A binder for the DUF4263 domain-containing protein from Pseudomonadota faces a mixed chemical problem. The site sets greasy side chains such as tryptophan and leucine among acidic and basic ones, so nonpolar surface must be covered without stranding a charge. All structures and outcomes here are computed rather than measured, with each effect judged by comparing modelled interfaces.

Target sequence: MSDALEKFQMRLHSEWLPAFCFAPRNNYSVEGFRTSSLRALDAFDAEWFLQAIDRRLVTHEDGTFRAPLSSAVESIFWQLEKSIVPRPVTLWREPVITIGAVARLHVQFGWPIAFLGMQSKRKWAFDLVGYGVDTSRELLLCEVKKSDREIEKLKALMLRYCAEEPLEVEPPKGELQNAYRKVQDIRISWPLRVWLLGPGGRGELYGIERESSTCRFKMIPEPIENLAYRNFVDSGR

Starting minibinder: SSSSRNEENYTDAEKRMKELLSQLFRAKQSGASAERIQSLKRQLEELMENKGDDIDDDQLLFMREAIEM

Predicted complex (target, then binder):
Amino acid sequence: MSDALEKFQMRLHSEWLPAFCFAPRNNYSVEGFRTSSLRALDAFDAEWFLQAIDRRLVTHEDGTFRAPLSSAVESIFWQLEKSIVPRPVTLWREPVITIGAVARLHVQFGWPIAFLGMQSKRKWAFDLVGYGVDTSRELLLCEVKKSDREIEKLKALMLRYCAEEPLEVEPPKGELQNAYRKVQDIRISWPLRVWLLGPGGRGELYGIERESSTCRFKMIPEPIENLAYRNFVDSGR
Amino acid sequence: SSSSRNEENYTDAEKRMKELLSQLFRAKQSGASAERIQSLKRQLEELMENKGDDIDDDQLLFMREAIEM
Repeated sequence: MSDALEKFQMRLHSEWLPAFCFAPRNNYSVEGFRTSSLRALDAFDAEWFLQAIDRRLVTHEDGTFRAPLSSAVESIFWQLEKSIVPRPVTLWREPVITIGAVARLHVQFGWPIAFLGMQSKRKWAFDLVGYGVDTSRELLLCEVKKSDREIEKLKALMLRYCAEEPLEVEPPKGELQNAYRKVQDIRISWPLRVWLLGPGGRGELYGIERESSTCRFKMIPEPIENLAYRNFVDSGR
Repeated sequence: SSSSRNEENYTDAEKRMKELLSQLFRAKQSGASAERIQSLKRQLEELMENKGDDIDDDQLLFMREAIEM
């Protein structure tokens, strides 16, 4: 087991899980914790999550985490029905990846921590946002998925919807509506780039290229190195 | 946010899975018959085989663990 995974597991059992379970609103038992998702956690994601904590880039309260500009906290625990005793609880890896991405943007890509936040403001359509100096500007929008397959499905839907005018009637609930709402959010905030992030640091970065006088836009593949903060400030913003 | 994190955004398969898992845990706690428990486990296995692609991976891992208990 890697050093990062060992440290993550130790801190989860000694700090985060007890804080979540014993929070006044919860009053759960740690005995309800199930380990299968924890055993499946990628070492890369564990390391970046630990960096977020150890560098004090996010704050922790009761199993939830917040970056400086977060619109909502992120819980790293998923739980089944409260009426079951002890309540079944497991690790939710998607928020772990998201919190780790905050640290990665800061440490690897030079983003000031003061410009990073989890959950985009409009309906929380995106998991992570990089803001401009004017914090009303969302320059980077990031969505986290737990597999390459989920990324490819989301990409395909977003590529379709971004090439069309807005629909009069939203698609049905589920994957279609989820992807459509992300495209609509892009049409409002006009970020410079969208990042689709998976486990283990895998992901795809896209530049956003607006078409003149329409709501249509293109998602242009870019090398991951373009996440560097300097590539967001050079746009004169 | 991910559709799998908000109950409003659960797929039909995820809703079915959550219901079956709740029934399985309640059945185990109440001392339900072996036949009842095995029936619920079988339904969960069928759901994984037929609709597993529509279920969040952490929830799938949890479901597999619950069946093996």

Each trial modifies the reference, the best design so far. Mutated residues belong to the binder, and the partners they contact belong to the target.

## Trial 1

Problem: Y10 hydrogen-bonds to target W78, and D56 forms a salt bridge with K146. How does predicted binding shift, if at all, with Y10I and D56I?

Solution: It shifts sharply downward, and both mutations are dropped. No reliable pose emerges. Isoleucine's side chain can make neither polar interaction, so either loss could be responsible.

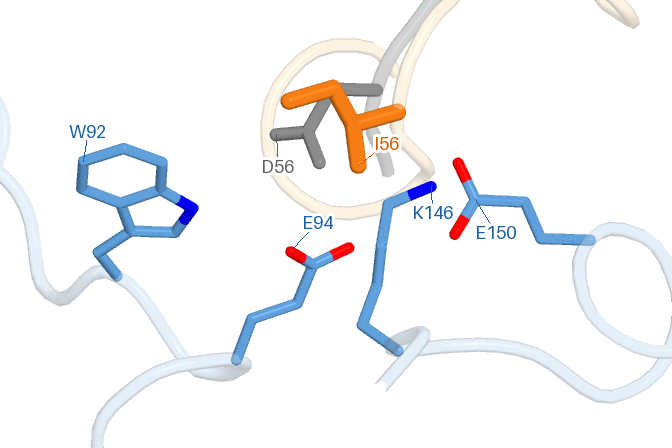
D56I near target W92, E94, K146 and E150, with the old side chain gray, the new one orange and target residues blue. Throughout, dashed lines are the polar contacts of just the one model drawn; the discussion ignores those that don't recur across predictions.

## Trial 2

Problem: Loop residue S4 grazes target W92 and E94. L61, in helix 3, packs against S36 and hydrogen-bonds to it through the backbone. Which way do S4L and L61F move predicted affinity?

Solution: Steeply downward, with no dependable placement, so the reference stays. Position 61 may need leucine's particular shape, though S4L could also contribute.

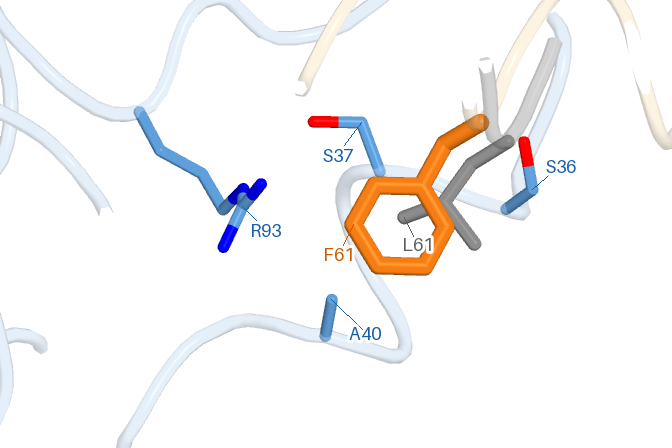
L61F near target S36, S37, A40 and R93.

## Trial 3

Problem: Y10 bonds to target W78, while F62, in helix 3, packs against R34, W78 and P88. Would Y10L with F62W count as affinity-maturing?

Solution: No, predicted affinity erodes badly, and the pair is discarded. The pose is uncertain. Leucine lacks tyrosine's hydroxyl, and tryptophan may fit poorly in phenylalanine's space.

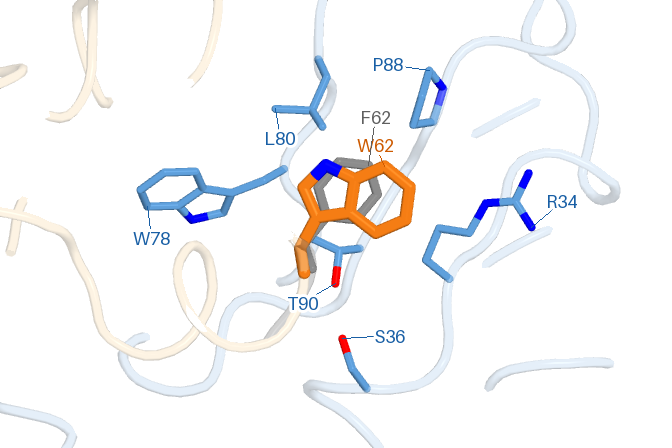
F62W near target R34, W78, L80 and P88.

## Trial 4

Problem: S3 brushes target N178, and L61 rests on S36. Sort S3D with L61V into a bin: stronger, weaker or unchanged.

Solution: A much weaker predicted binder, lacking a trustworthy pose, and not kept. Valine is shorter and less suited to helices, which again suggests a preference for leucine, but the added charge confounds this.

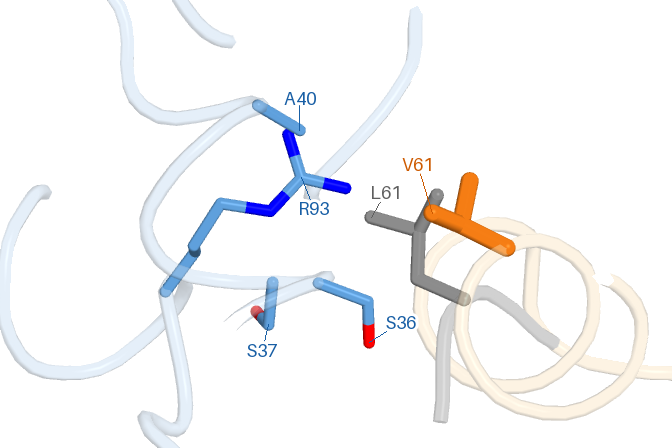
L61V near target S36, S37, A40 and R93.

## Trial 5

Problem: E8 lightly touches target K173, and F25, in helix 1, lies against L80, I84 and P88. True or false: E8Y with F25T would boost affinity.

Solution: False; predicted affinity plunges, and the reference stands. Docking is unresolved. Small, polar threonine probably covers this greasy patch poorly, although its effect is not isolated.

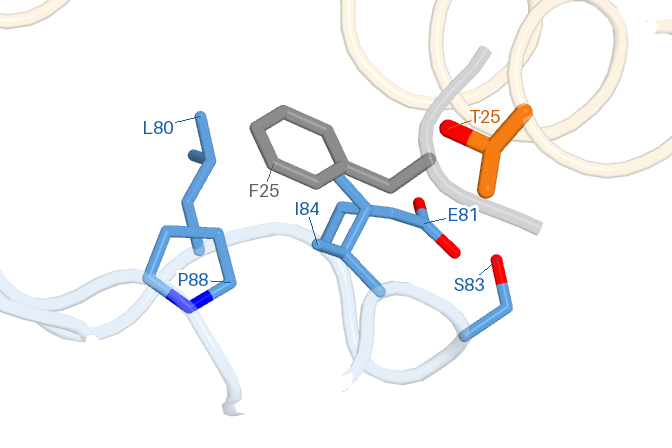
F25T near target L80, I84 and P88.

## Trial 6

Problem: E8 skims target K173. E65, in helix 3, packs on R34 and S36 and hydrogen-bonds to S36. How does binding shift with E8A and E65L?

Solution: The prediction falls far, leaving no credible pose, and neither mutation is retained. Leucine cannot accept the hydrogen bond, a plausible cause.

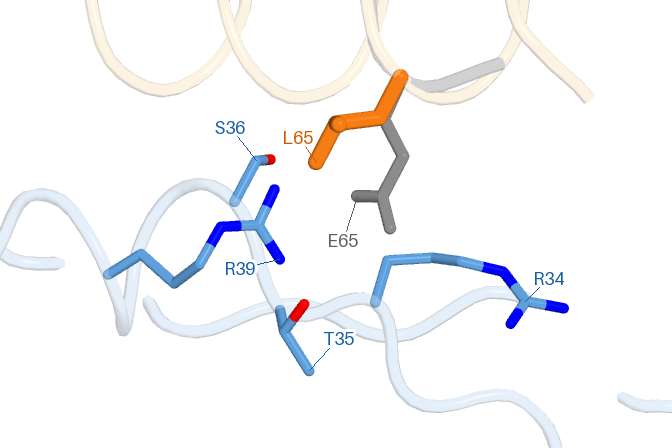
E65L laid onto the earlier pose, near target R34, T35 and S36.

## Trial 7

Problem: S2 hydrogen-bonds to target E94 and, through its backbone, D127. E65 sits against R34 and S36. Predict the direction of affinity with S2V and E65K.

Solution: Strongly downward in the model, which cannot settle on a pose; the reference is unchanged. Valine removes a hydroxyl, while lysine replaces an acceptor with a positive charge that R34 may repel.

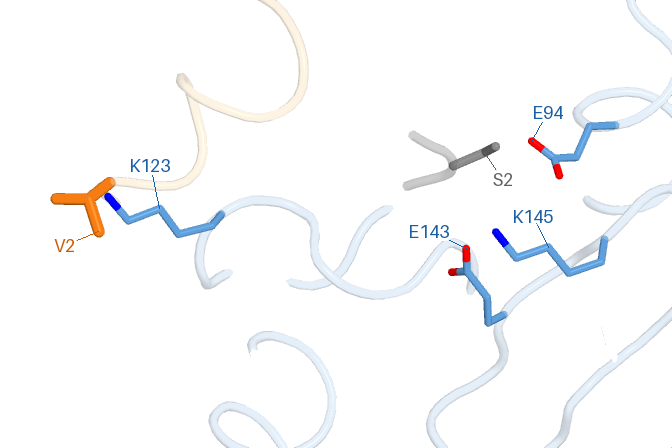
S2V laid onto the earlier pose, near target E94, E143 and K145.

## Trial 8

Problem: The backbone of S1 bonds to target D127, and F62 contacts R34, W78 and P88. Do S1T and F62Y mature affinity?

Solution: No, they are predicted to erode it severely and are set aside. No convincing pose remains to explain why such modest changes cost so much. Perhaps position 62 cannot accommodate a hydroxyl.

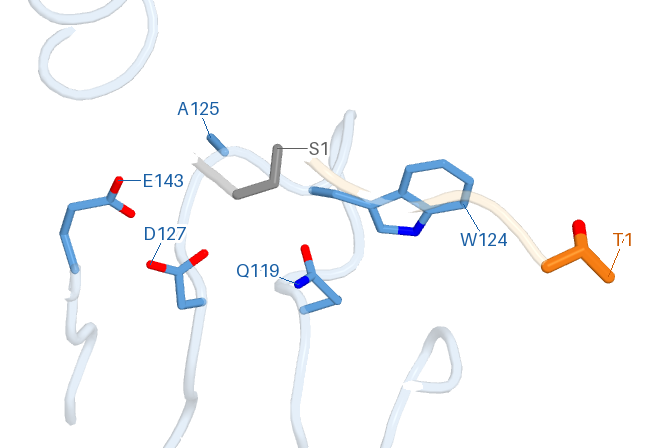
S1T laid onto the earlier pose, near target Q119, D127 and E143.

## Trial 9

Problem: S4 brushes target W92 and E94, and F62 packs beside W78. Does S4P with F62Q belong under stronger, weaker or unchanged?

Solution: Far weaker by prediction, with an unreliable pose, so neither is adopted. Proline restricts the loop, and glutamine removes the ring. Results with tryptophan, tyrosine and glutamine together suggest that position 62 favors phenylalanine, though each has a companion mutation.

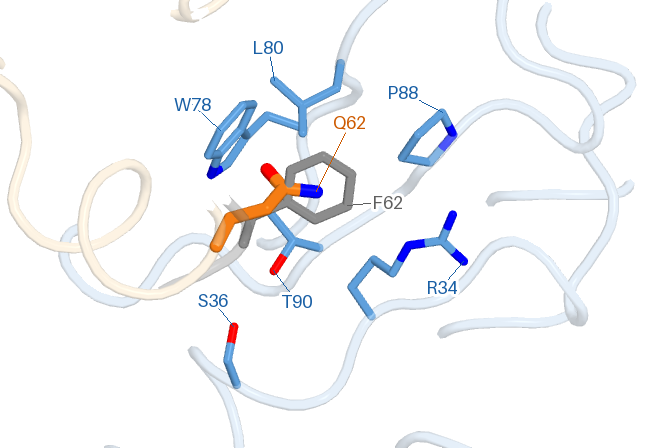
F62Q near target R34, W78, L80 and P88.

## Trial 10

Problem: R5 forms salt bridges with target E74, E94 and D127 and packs on W92, E94 and P95. Q29, in helix 1, bonds to the V85 backbone. True or false: R5Q with Q29Y would raise affinity.

Solution: True, predicted affinity goes up, and this becomes the reference. Q5 loses the salt bridges but still packs on W92. Y29 covers I84, V85 and P86 and hydrogen-bonds to R34. A ring with a polar tip plausibly suits this greasy loop beside an arginine, but the credit cannot be divided.

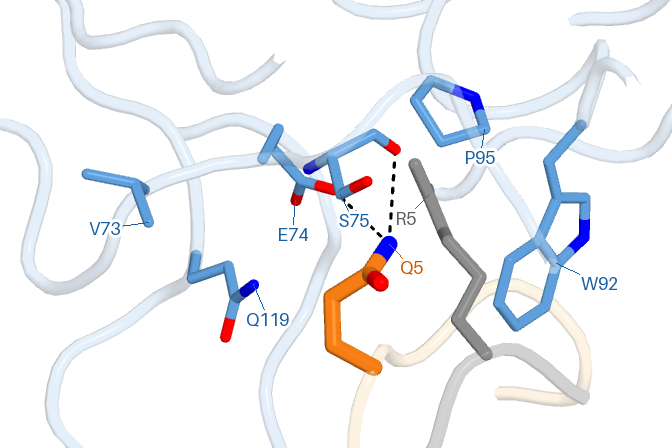
R5Q near target E74, W92 and P95, with the old binder laid onto the new pose.

## Trial 11

Problem: S3 grazes target W92, E94 and D127, while Y29 covers I84, V85 and P86 and bonds to R34. What happens to binding with S3E and Y29K?

Solution: It is predicted to weaken, so S3 and Y29 stay. E3 gains a salt bridge with K145 but approaches acidic E94 and E143. K29 offers only a bond to the V85 backbone. Repulsion and lost packing may both matter.

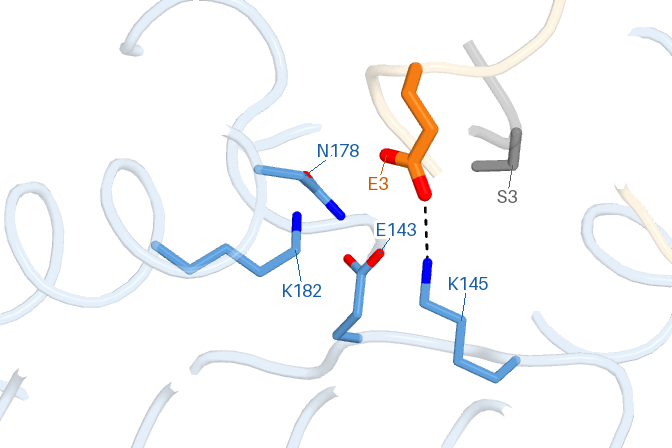
S3E near target E143, K145 and N178, with the old binder laid onto the new pose.

## Trial 12

Problem: F25 packs on target L80 and P88. Its neighbor R26 bonds to S83 and leans on I84. Which direction does affinity take with F25L and R26E?

Solution: Far downward in the prediction, without a secure pose, and both are rejected. Like threonine, leucine may be an inadequate substitute for a ring. The charge reversal near target E81 could also hurt.

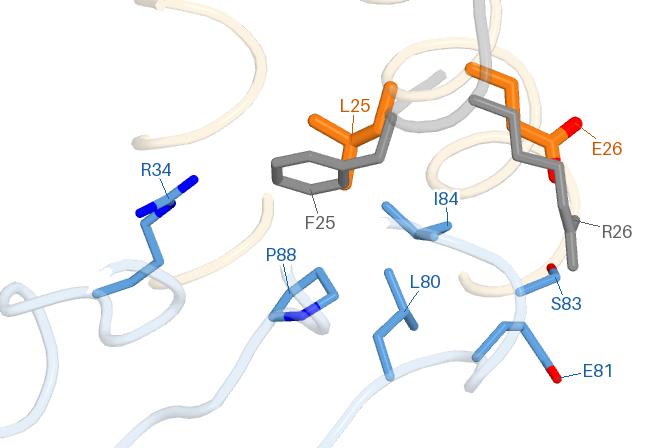
F25L and R26E near target L80, E81, S83, I84 and P88.

## Trial 13

Problem: K18, in helix 1, packs on target W78 and L80, and the terminal M69 on R34. Is K18V with M69V affinity-maturing?

Solution: No, predicted affinity stays about flat, and the reference holds. V18 only grazes its partners, and V69 has no steady contact, suggesting that the original packing contributes little.

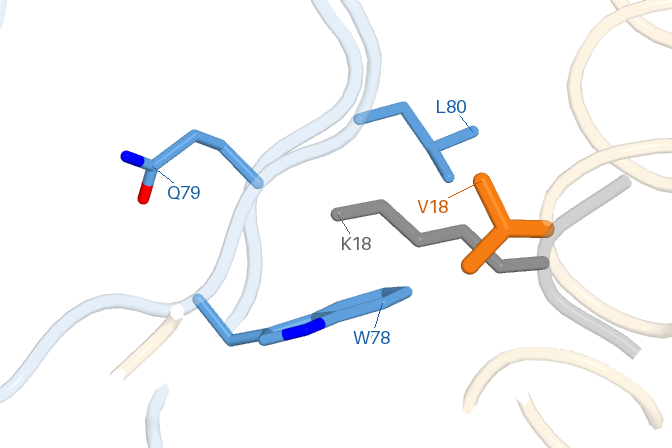
K18V near target W78, Q79 and L80.

## Trial 14

Problem: S22, in helix 1, just reaches target L80, E81 and I84. Q59, in helix 3, packs on W78. Classify S22N with Q59M as stronger, weaker or unchanged.

Solution: A stronger predicted binder, and the new reference. N22 bonds to the E81 backbone and packs on E81 and I84, while M59 contacts both W78 and W92. The amide's longer reach and methionine's flexible, nonpolar chain probably improve the fit, though neither is tested alone.

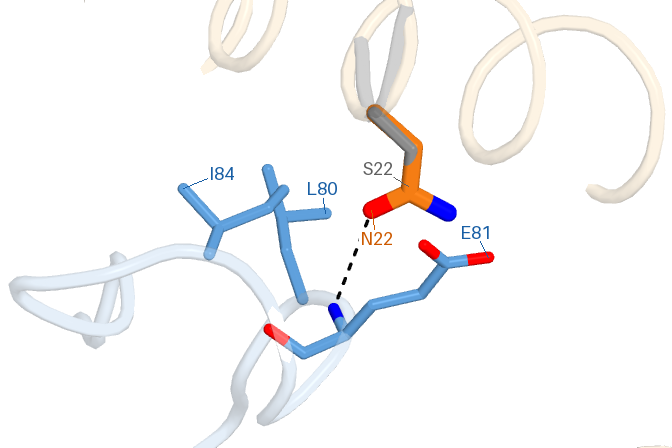
S22N near target L80, E81 and I84.

## Trial 15

Problem: E8 brushes target K173, while N22 bonds to the E81 backbone and packs on E81 and I84. True or false: E8K with N22F would strengthen binding.

Solution: False; predicted affinity goes down, and the pair is dropped. K8 packs on W92, and F22 keeps the packing but loses the hydrogen bond. Binder R26 also loses a salt bridge with E81. These polar losses may outweigh the new contacts.

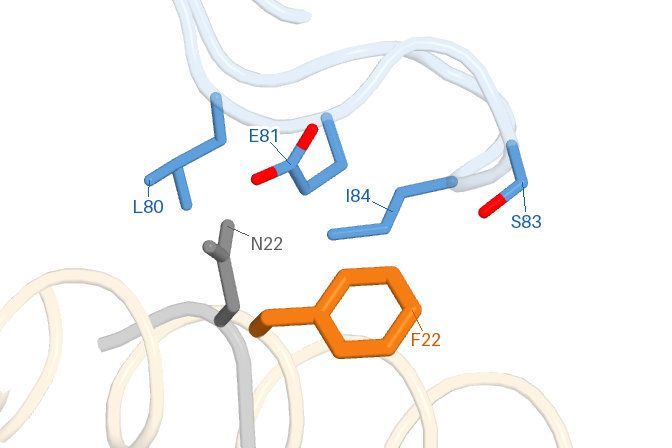
N22F near target L80, E81 and I84.

## Trial 16

Problem: S4 packs on target W92, and Q5 skims S75, F77 and Q79. How does binding respond to S4G and Q5H?

Solution: The prediction hardly shifts, so the reference remains. G4 only brushes W78 and W92, while H5 packs on S75. These contacts may be minor or may offset each other.

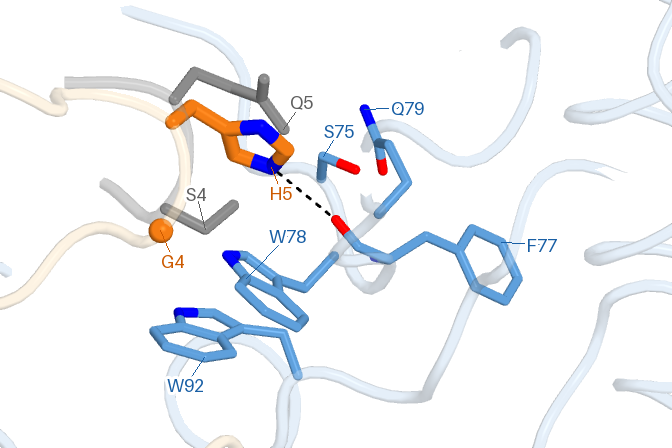
Q5H and S4G near target S75, F77, Q79 and W92.

## Trial 17

Problem: E45 and E49, in helix 2, have no steady target contact. Predict the direction of affinity with E45R and E49A.

Solution: Neither direction; affinity is expected to stay about the same, and the mutations are not kept. Both positions remain off the interface, probably explaining the indifference, although binder D57 loses a bond to target S147.

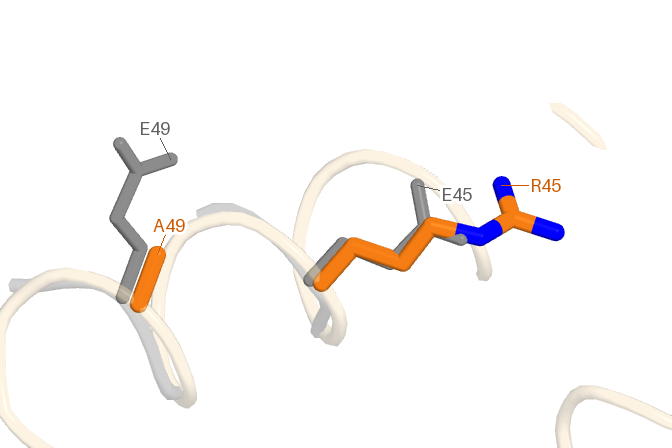
E45R and E49A, with no target residue close enough to draw.

## Trial 18

Problem: F25 packs on target L80, I84 and P88, and M69 on R34. Would F25Y with M69L mature affinity?

Solution: No, predicted affinity stays roughly level, and the reference is retained. Y25 preserves the packing and adds a hydrogen bond to R34, which L69 only grazes. The ring seems to be what position 25 needs.

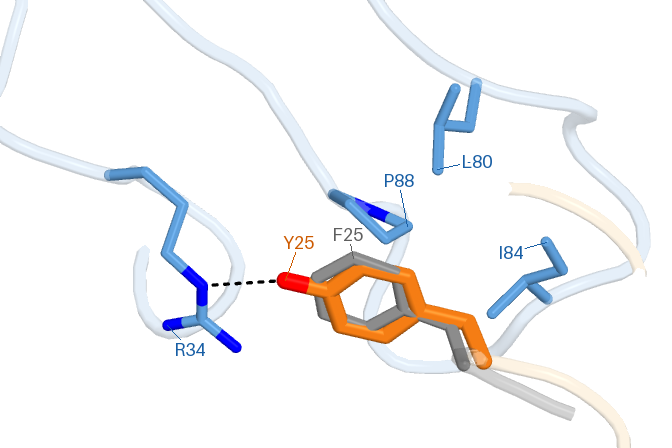
F25Y near target R34, L80, I84 and P88.

## The final design

The best design comes from trial 14 and carries R5Q, S22N, Q29Y and Q59M. It has a confidently modelled interface and is predicted to bind far better than the start.

Final sequence: SSSSQNEENYTDAEKRMKELLNQLFRAKYSGASAERIQSLKRQLEELMENKGDDIDDDMLLFMREAIEM

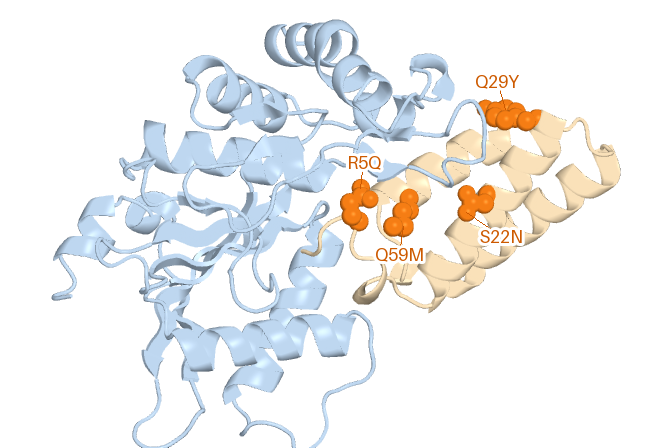
The final complex, with the target pale blue, the binder pale orange and side chains that differ from the start as orange spheres.

Because the mutations come in pairs, preferences at single positions remain inferences. The predictions favor aromatic cover for the target's greasy surface: phenylalanine or tyrosine at binder position 25 over L80, I84 and P88, tyrosine at 29 along I84 to P86, and phenylalanine at 62 against W78. They also favor methionine at 59, touching W78 and W92, and leucine at 61 on S36.

Around this core, the favored design places polar groups against matching target partners: Y10 with W78, N22 with the E81 backbone, R26 with E81, D56 with K146, and E65 with S36. Binder D58 pairs with R93 and K146 but is untested. Positions 18, 45, 49 and 69 appear tolerant, and the starting salt bridges at 5 appear dispensable.

The predictions argue against losing the ring at 25 or 29, replacing L61 or F62, placing acids at 3, reversing the charge at 26 or 65, and trading matched polar groups for purely greasy ones.